Engineer: The target is a DUF5611 domain-containing protein from a Methanomassiliicoccales archaeon.

Target: MMEYDIKRGHFKNIESDGLKDMLTEFFGGYQEDGDTLIANYGAMIEMRVKVLSKSSLVVETKTDTNVSDDVAMDTIRKFNKFLESATGLNSKQRRDRLSKKAKEGKL

Starting antibody, heavy then light, each chain numbered straight through from its first residue: VH: EVQLVESGGGLVKPGGSLKLSCAASGFDFDFSQMSWVRQSPEKRLEWVATIMSNNIDIYYPDSVKGRFTISRDNAKNTLYLQMSSLRSDDTAIYYCTRFYYSKGGTSYWGQGTILTVSS VL: DIVVTQSPKFMSTSAGDRVSITCKARQDVGNFINWYQQKPGQSPKLLIYRASKRATGVPDRFTGSGSGTDFTLTISSVQSEDVADYFCQQYYIGQYTFGAGTKLELK

Co-folded model of the target and the binder:
Amino acid sequence: MMEYDIKRGHFKNIESDGLKDMLTEFFGGYQEDGDTLIANYGAMIEMRVKVLSKSSLVVETKTDTNVSDDVAMDTIRKFNKFLESATGLNSKQRRDRLSKKAKEGKL
Amino acid sequence: EVQLVESGGGLVKPGGSLKLSCAASGFDFDFSQMSWVRQSPEKRLEWVATIMSNNIDIYYPDSVKGRFTISRDNAKNTLYLQMSSLRSDDTAIYYCTRFYYSKGGTSYWGQGTILTVSS
Amino acid sequence: DIVVTQSPKFMSTSAGDRVSITCKARQDVGNFINWYQQKPGQSPKLLIYRASKRATGVPDRFTGSGSGTDFTLTISSVQSEDVADYFCQQYYIGQYTFGAGTKLELK
């Protein structure tokens, strides 16, 4: 389970049906389990995503390691692009924020 | 500029096979889901296949499941539709399509390629 | 497959009239309904996405409404250039099905 920051001003992109649109666009669809959205795609047996607040998104994944390299790489690229679209932060920015939180003891 | 160019249509006898191609340019094909949609002579639109940005996350309606195979070659920016066990009611214009809804709603359609299934 | 039933099949109206076209999904599709316009010799053009959102460049006289199973496309004041075929499409969970279409004509 990972908590990702949503960049200031980017919550509008996922509010209402925006997150559902992104799951459809990037992963072909989703299922609902209460306030959690669930996608199955490529190597991701299950991705669970929930909006925690206007500034935070929680994601949990279960991944199959017995897929071809092409499927694995496609899955990783799709996951990273999805998170960038949903949060407004690229992979480096997300890593930098996590590192800062770890140094400050806020994980 | 987004371009989708279909090819490979023609006249085929019932029970025959044909492979359609779609050359894509002007967008990030490698990350895009792609679809085939057909339009009958009676103007009915029918979705026939969707493929995600890989060759394993694939969806078909019951009308074509088991007879049609969608595939893609990301290195060549090309979408394919392999059709087999063709019937007269498969006669249609086949469109290569990309639907993109997350920012302002767009859809891209090629010009279409014609398949005729006739004795 | 999620069947959508579109009505009417044909509509004859006068310029300036208000018209409505309905689309009924066999099951709940949330708000994942698109509406398309198709003129002779052209590919379909997206008018409405997510049941109620106008696509870029679409005039204000086109409005979409509904959610769940019952959806409506309304043209508030029909213009001569609106003579076309109209299709609804559900796109719930990466599956797409189209209504049978409505032909709009002017008297």

Every structure and every binding outcome discussed here is computed from a model, not measured at the bench.

Trial 1 is light I33L. What does I33 do before the mutation?

Analyst: It sits in CDR-L1 without a lasting contact to the target. The mutation is disfavored by the calculation, so the incumbent keeps I33. L33's surroundings can't be read, because the model doesn't place the variant reliably. Contacts don't explain the drop; I and L are equally greasy but branch differently, so a disturbance inside the loop is a possible cause.

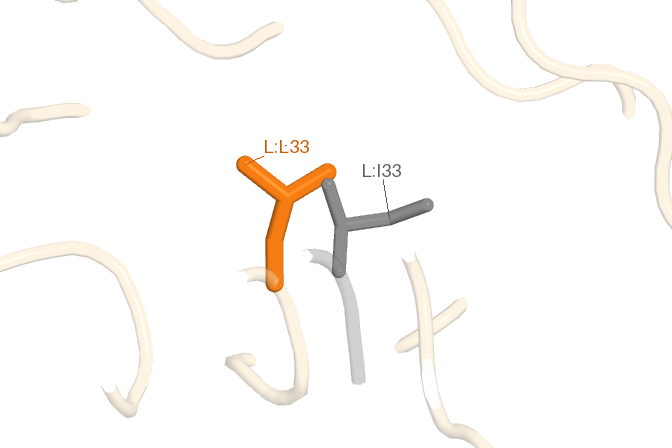
Light I33L, with the old side chain in gray and the new one in orange; no target residue, which would be blue, is close enough to be drawn. Only one of the repeated predictions is pictured each time, with dashes for its possible hydrogen bonds; the discussion ignores those that don't recur across predictions.

Engineer: Trial 2 pairs heavy F31Q with light G94V. What do the old residues touch?

Analyst: F31, in CDR-H1, lies against the target's helix residues R77 and K81, and its backbone hydrogen-bonds to K78. G94, in CDR-L3, only grazes target G28. Computed binding goes down by a large margin, and the incumbent stands. No dependable new contacts emerge for Q31 or V94. Q lacks the aromatic ring that covered R77 and K81, which may contribute, but the pair can't be separated.

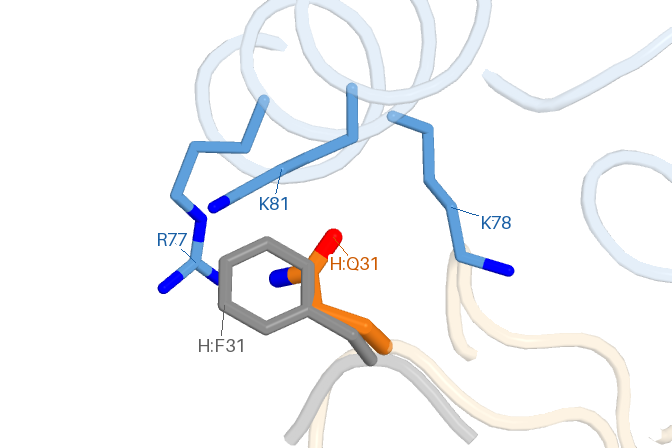
Heavy F31Q, laid onto the earlier design's pose, with target R77, K78 and K81.

Engineer: Trial 3 combines heavy S102V and light Y91V.

Analyst: S102, in CDR-H3, lightly meets target E25, while Y91, in CDR-L3, has no lasting target contact. Predicted binding is greatly reduced, so neither mutation is kept. The variant's interface is too uncertain to describe. V102 puts a nonpolar side chain near an acidic residue, a plausible part of the problem, though Y91V may matter as much.

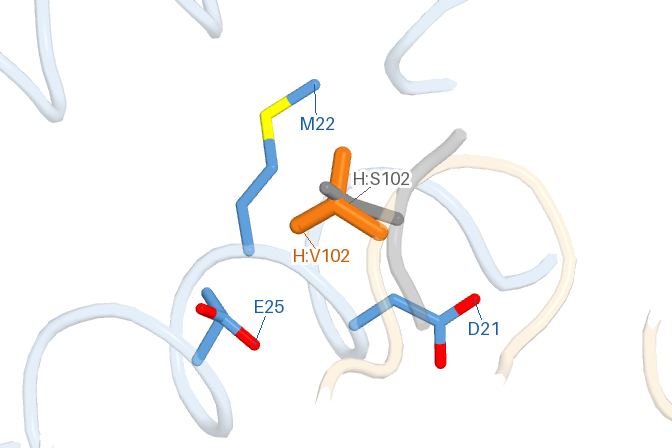
Heavy S102V with target D21, M22 and E25.

Engineer: Trial 4 is a single mutation, heavy M52L. Both residues are hydrophobic. What is M52 resting on?

Analyst: From CDR-H2, it lies against target F27, G28 and Y41. Even so, the calculation strongly disfavors L, and M52 stays in the incumbent. Where L52 would settle is unclear. L is shorter and branched, so it probably fills this patch less well than the long, slim M.

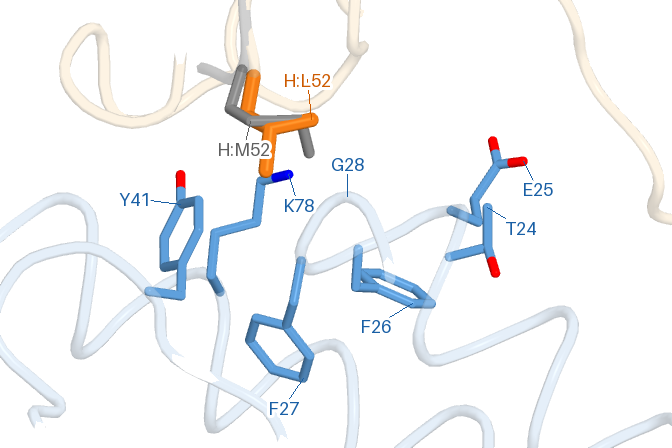
Heavy M52L, laid onto the earlier design's pose, with target T24, E25, F26, F27, G28, Y41 and K78.

Engineer: Trial 5 has heavy M52L again, now with heavy D57N.

Analyst: D57, also in CDR-H2, sits against target Y41, and its side chain hydrogen-bonds to the backbone of G42. The double mutant fares far worse than the incumbent in predicted binding and is dropped. Its new contacts can't be trusted. M52L alone already brings a large loss, so this trial shows only that D57N doesn't rescue it, not what D57N does by itself.

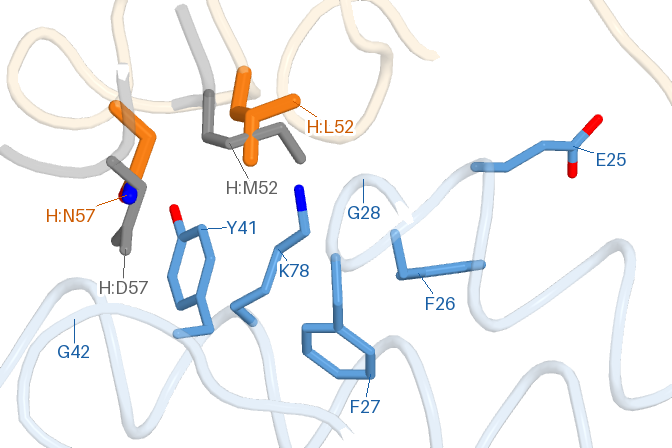
Heavy M52L and D57N with target E25, F26, F27, G28, Y41, G42 and K78.

Engineer: Trial 6 changes two polar heavy residues, Q33N and S53N. What do they hold?

Analyst: Q33's side chain hydrogen-bonds to the backbone of target T24 and E25. S53 hydrogen-bonds to Y41 and D74. With both changed, computed binding goes down steeply; the incumbent is untouched. The model gives no reliable replacement bonds. N is one carbon shorter than Q and may not reach as well, but S53N could equally be responsible.

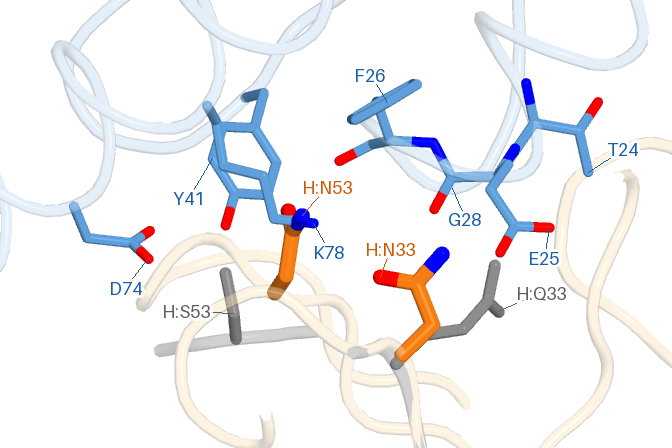
Heavy S53N and Q33N, laid onto the earlier design's pose, with target T24, E25, F26, G28, Y41, D74 and K78.

Engineer: Trial 7 joins heavy Y100H and light F32K.

Analyst: Y100 leans on target E25 from CDR-H3, and F32 in CDR-L1 lies against Y30, in a target loop. Predicted binding is much reduced, and both old residues remain. Neither new side chain has a trustworthy position. K32 swaps an aromatic ring for a charged chain beside Y30, a likely handicap, but Y100H isn't tested apart from it.

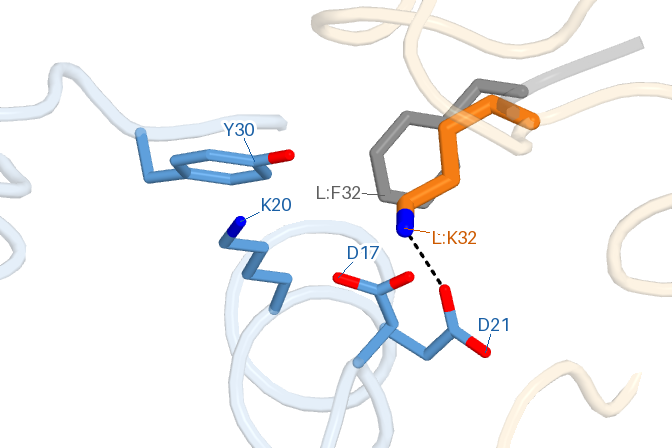
Light F32K with target D17, K20, D21 and Y30.

Engineer: Trial 8 returns to two earlier positions with heavy F31W and light G94S. This time residue 31 stays aromatic.

Analyst: F31 still has its contacts with target R77, K81 and K78, and G94 its slight one with G28. The pair is strongly disfavored by the calculation, leaving the incumbent as it was. Again the new contacts are unreadable. W is bulkier than F, so size may count at 31 as well as aromaticity; a sensitive G94 would fit both trials too.

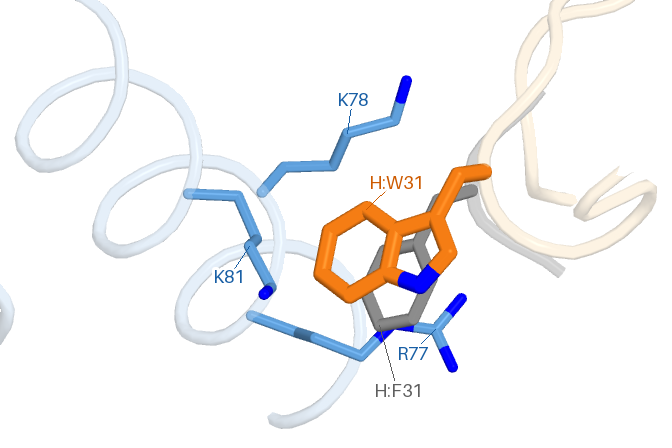
Heavy F31W with target R77, K78 and K81.

Engineer: Trial 9 takes heavy M52F together with light Y92H.

Analyst: M52 holds its place against F27, G28 and Y41, while Y92, in CDR-L3, makes slight contact with target Y30 and E32. Computed binding goes down, again by a lot, and the incumbent doesn't change. No clear arrangement replaces the old one. F is rigid and wide where M is flexible, which may suit the patch poorly, though Y92H clouds the reading.

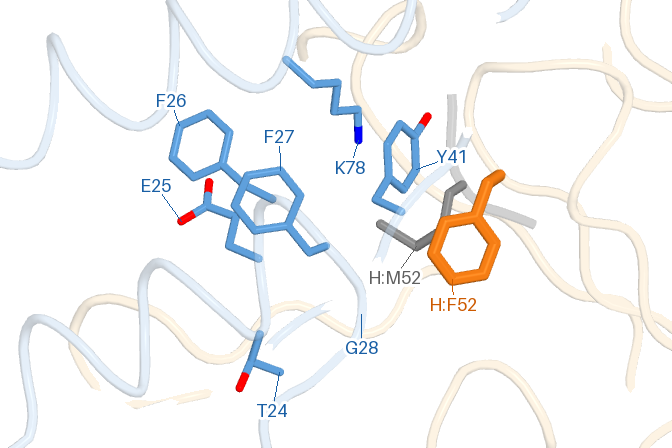
Heavy M52F with target T24, E25, F26, F27, G28, Y41 and K78.

Engineer: Trial 10 is heavy Q33K with light R50L. What does R50 contribute?

Analyst: R50, in CDR-L2, lies along target D17 and D21 and forms a salt bridge with D21; Q33 has its bonds to the T24 and E25 backbone. The result is a large drop in predicted binding, so both stay. The replacements can't be placed with confidence. L has no charge with which to answer the two aspartates, a probable cost, but Q33K may add its own.

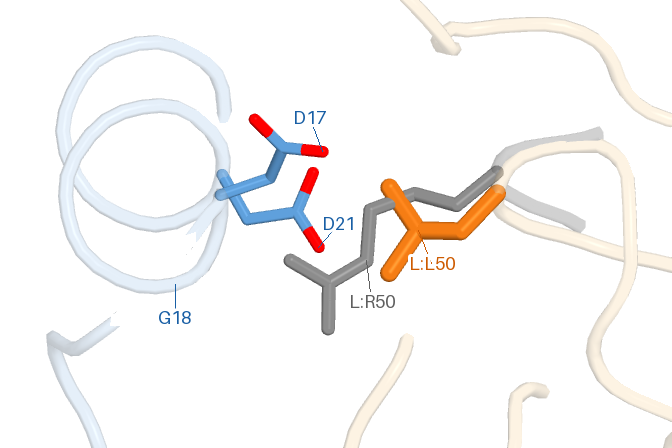
Light R50L, laid onto the earlier design's pose, with target D17, G18 and D21.

Engineer: Trial 11 is light Y92W on its own.

Analyst: Y92 has only that slight contact with Y30 and E32. W is disfavored by the calculation, though less severely than the pairs before it, and Y92 is retained. The variant's contacts are unclear. W's greater bulk may crowd the site, but a contact this light doesn't really explain the loss.

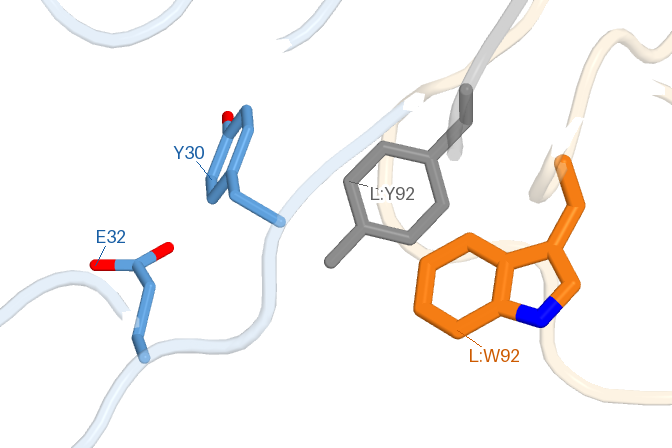
Light Y92W with target Y30 and E32.

Engineer: Trial 12 couples heavy Y101F with light I93N. What do Y101 and I93 touch?

Analyst: Y101's backbone hydrogen-bonds to target E25, and I93 brushes G28 and Y30. Predicted binding is greatly improved, and both mutations enter the incumbent. N93 now lies against Y30, and its side chain hydrogen-bonds to Y30's backbone, something I cannot do; that is the likeliest reason, though Y101F may share the credit. F101 comes only lightly near D21 and E25. Elsewhere, heavy S102 gains contact with D21 and M22, while heavy N54 loses its hydrogen bonds to Y41 and D74 and light F32 leaves Y30.

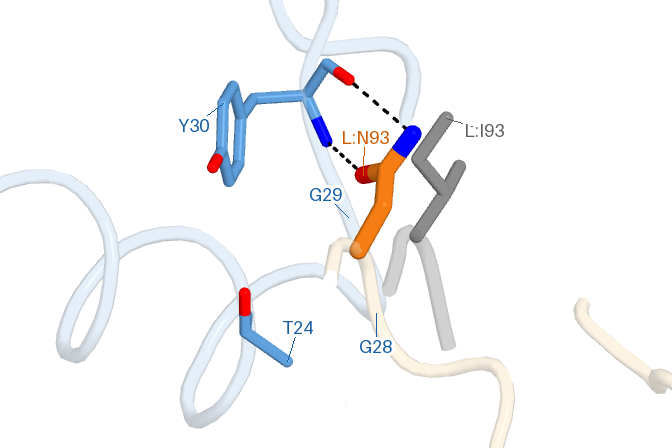
Light I93N with target T24, G28, G29 and Y30.

Engineer: Trial 13 puts light Q95S on that new incumbent.

Analyst: Q95, in CDR-L3, has no lasting target contact. Predicted binding is essentially unchanged, so the incumbent keeps Q95. S95 has no lasting contact either, which fits the flat result. The model does show new hydrogen bonds from heavy S102 to E25 and from heavy N54 to Y41, without any predicted benefit.

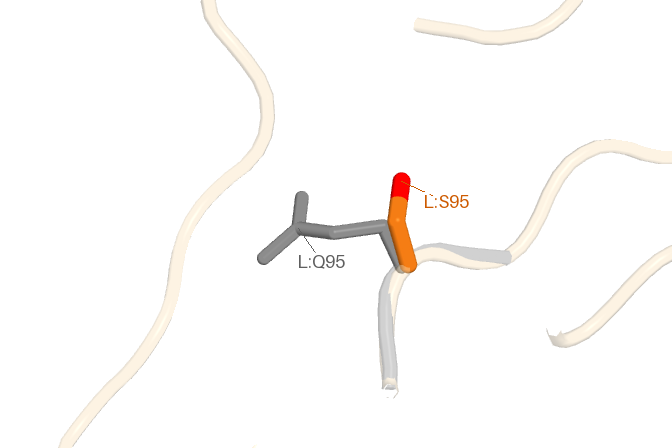
Light Q95S, with no target residue close enough to be drawn.

Engineer: Trial 14 is heavy D57W, a test of position 57 alone.

Analyst: D57 still sits against Y41 and hydrogen-bonds to G42's backbone through its side chain. W sends computed binding down by a wide margin, and D57 stays. W57's own contacts can't be made out. The large ring system lacks D's acidic group and takes far more room, so losing the G42 bond is a reasonable explanation.

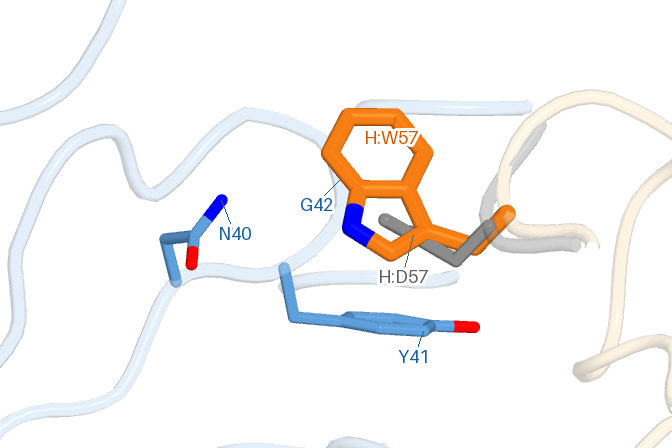
Heavy D57W with target N40, Y41 and G42.

Engineer: Trial 15 pairs heavy D28G with heavy I56Y.

Analyst: D28, in CDR-H1, forms a salt bridge with target R77, and I56, in CDR-H2, rests on V71; both target residues are helical. The calculation disfavors the pair heavily, and the incumbent holds. What replaces those contacts is uncertain. G has no side chain to pair with R77, which probably hurts, but I56Y can't be cleared.

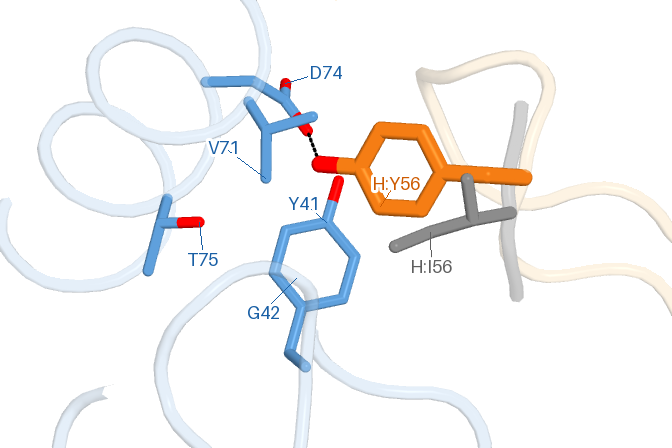
Heavy I56Y with target Y41, G42, V71, D74 and T75.

Engineer: Trial 16 is light N31T, in CDR-L1.

Analyst: N31's backbone hydrogen-bonds to target D17. With T, predicted binding is improved, and the mutation joins the incumbent. T31 keeps the backbone bond and adds one from its side chain to D17, whose acidic group suits a small hydroxyl; that is the probable gain. Light R50 also moves against D17. Heavy S102 bonds to E25 as well, but the same bonds appear in trial 13 without benefit.

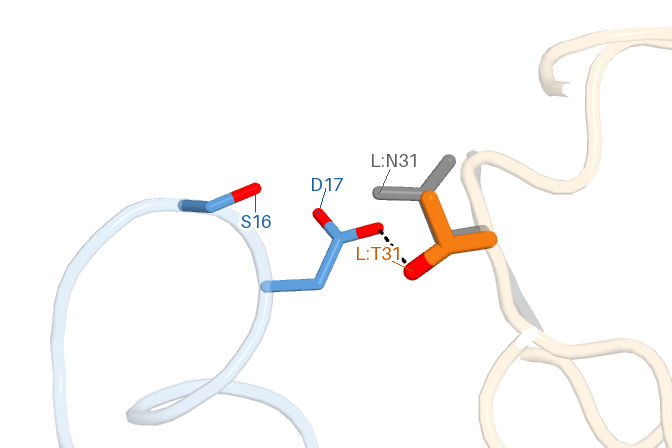
Light N31T with target S16 and D17.

Engineer: Trial 17 shrinks two CDR-H3 residues, heavy Y100S and heavy S102G.

Analyst: Y100 lies against E25. S102 touches D21, M22 and E25, and hydrogen-bonds to E25 through both backbone and side chain. Computed binding goes up, and the incumbent takes both mutations. S100 now hydrogen-bonds to E25, while G102 and F101 each do so through their backbones. Smaller side chains may let the loop sit closer to E25, but the two changes can't be credited separately.

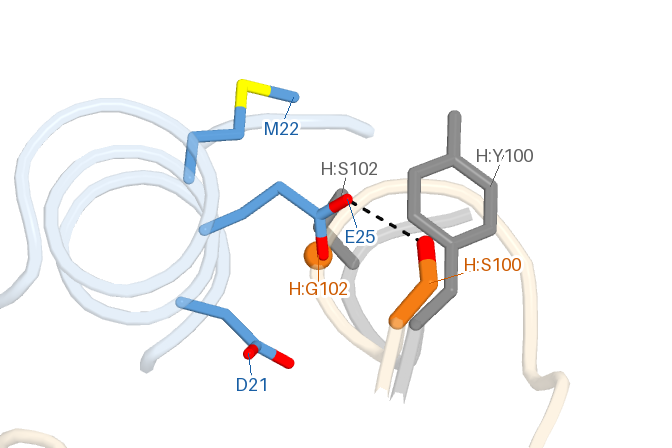
Heavy S102G and Y100S with target D21, M22 and E25.

Engineer: Which design finishes as the overall best?

Analyst: The one from trial 17. It carries heavy Y100S, Y101F and S102G and light N31T and I93N, and its predicted binding is far better than the start's.

Final heavy and light chains: VH: EVQLVESGGGLVKPGGSLKLSCAASGFDFDFSQMSWVRQSPEKRLEWVATIMSNNIDIYYPDSVKGRFTISRDNAKNTLYLQMSSLRSDDTAIYYCTRFSFGKGGTSYWGQGTILTVSS VL: DIVVTQSPKFMSTSAGDRVSITCKARQDVGTFINWYQQKPGQSPKLLIYRASKRATGVPDRFTGSGSGTDFTLTISSVQSEDVADYFCQQYYNGQYTFGAGTKLELK

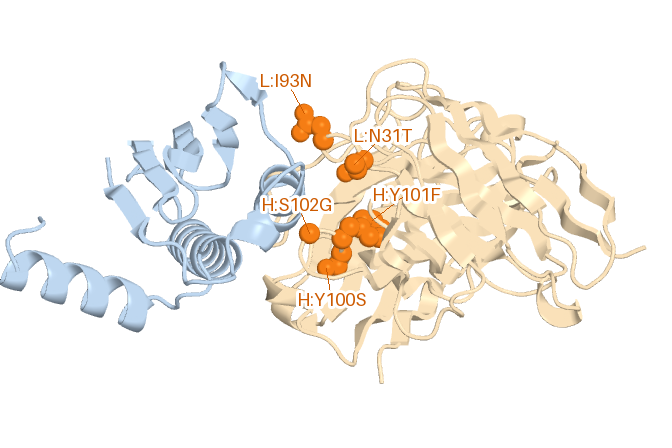
The whole final complex, with the target in pale blue, the binder in pale orange and the side chains that differ from the start as orange spheres.

Engineer: What does this target want from a binder?

Analyst: The predictions favor answering its acidic helix residues with polar or positive groups. On the light chain, that means T at 31 for D17 and R at 50 for D21, though R50 is tested only alongside Q33. N at 93 suits the Y30 backbone, with credit shared with Y101F.

In CDR-H3, they favor small residues at 100 and 102, whose loop bonds to E25. V at 102 fares badly, but only together with Y91V.

The rest of the heavy chain looks less forgiving. M52 should stay long and flexible against F27, G28 and Y41: L alone fails in the model, and F fails in a pair. D57 should stay acidic for G42; W alone is costly, while N remains unresolved. Keeping F31 near R77 and K81, Q33 on the T24 and E25 backbone, S53 by Y41 and D74, D28 with R77, and I56 on V71 is the cautious choice, since changes there are tested only in pairs.

Avoid assuming that a similar side chain is a safe swap, or that a residue without contacts is free to change. Light I33L lowers predicted binding with no contact to lose, whereas Q95S makes no difference.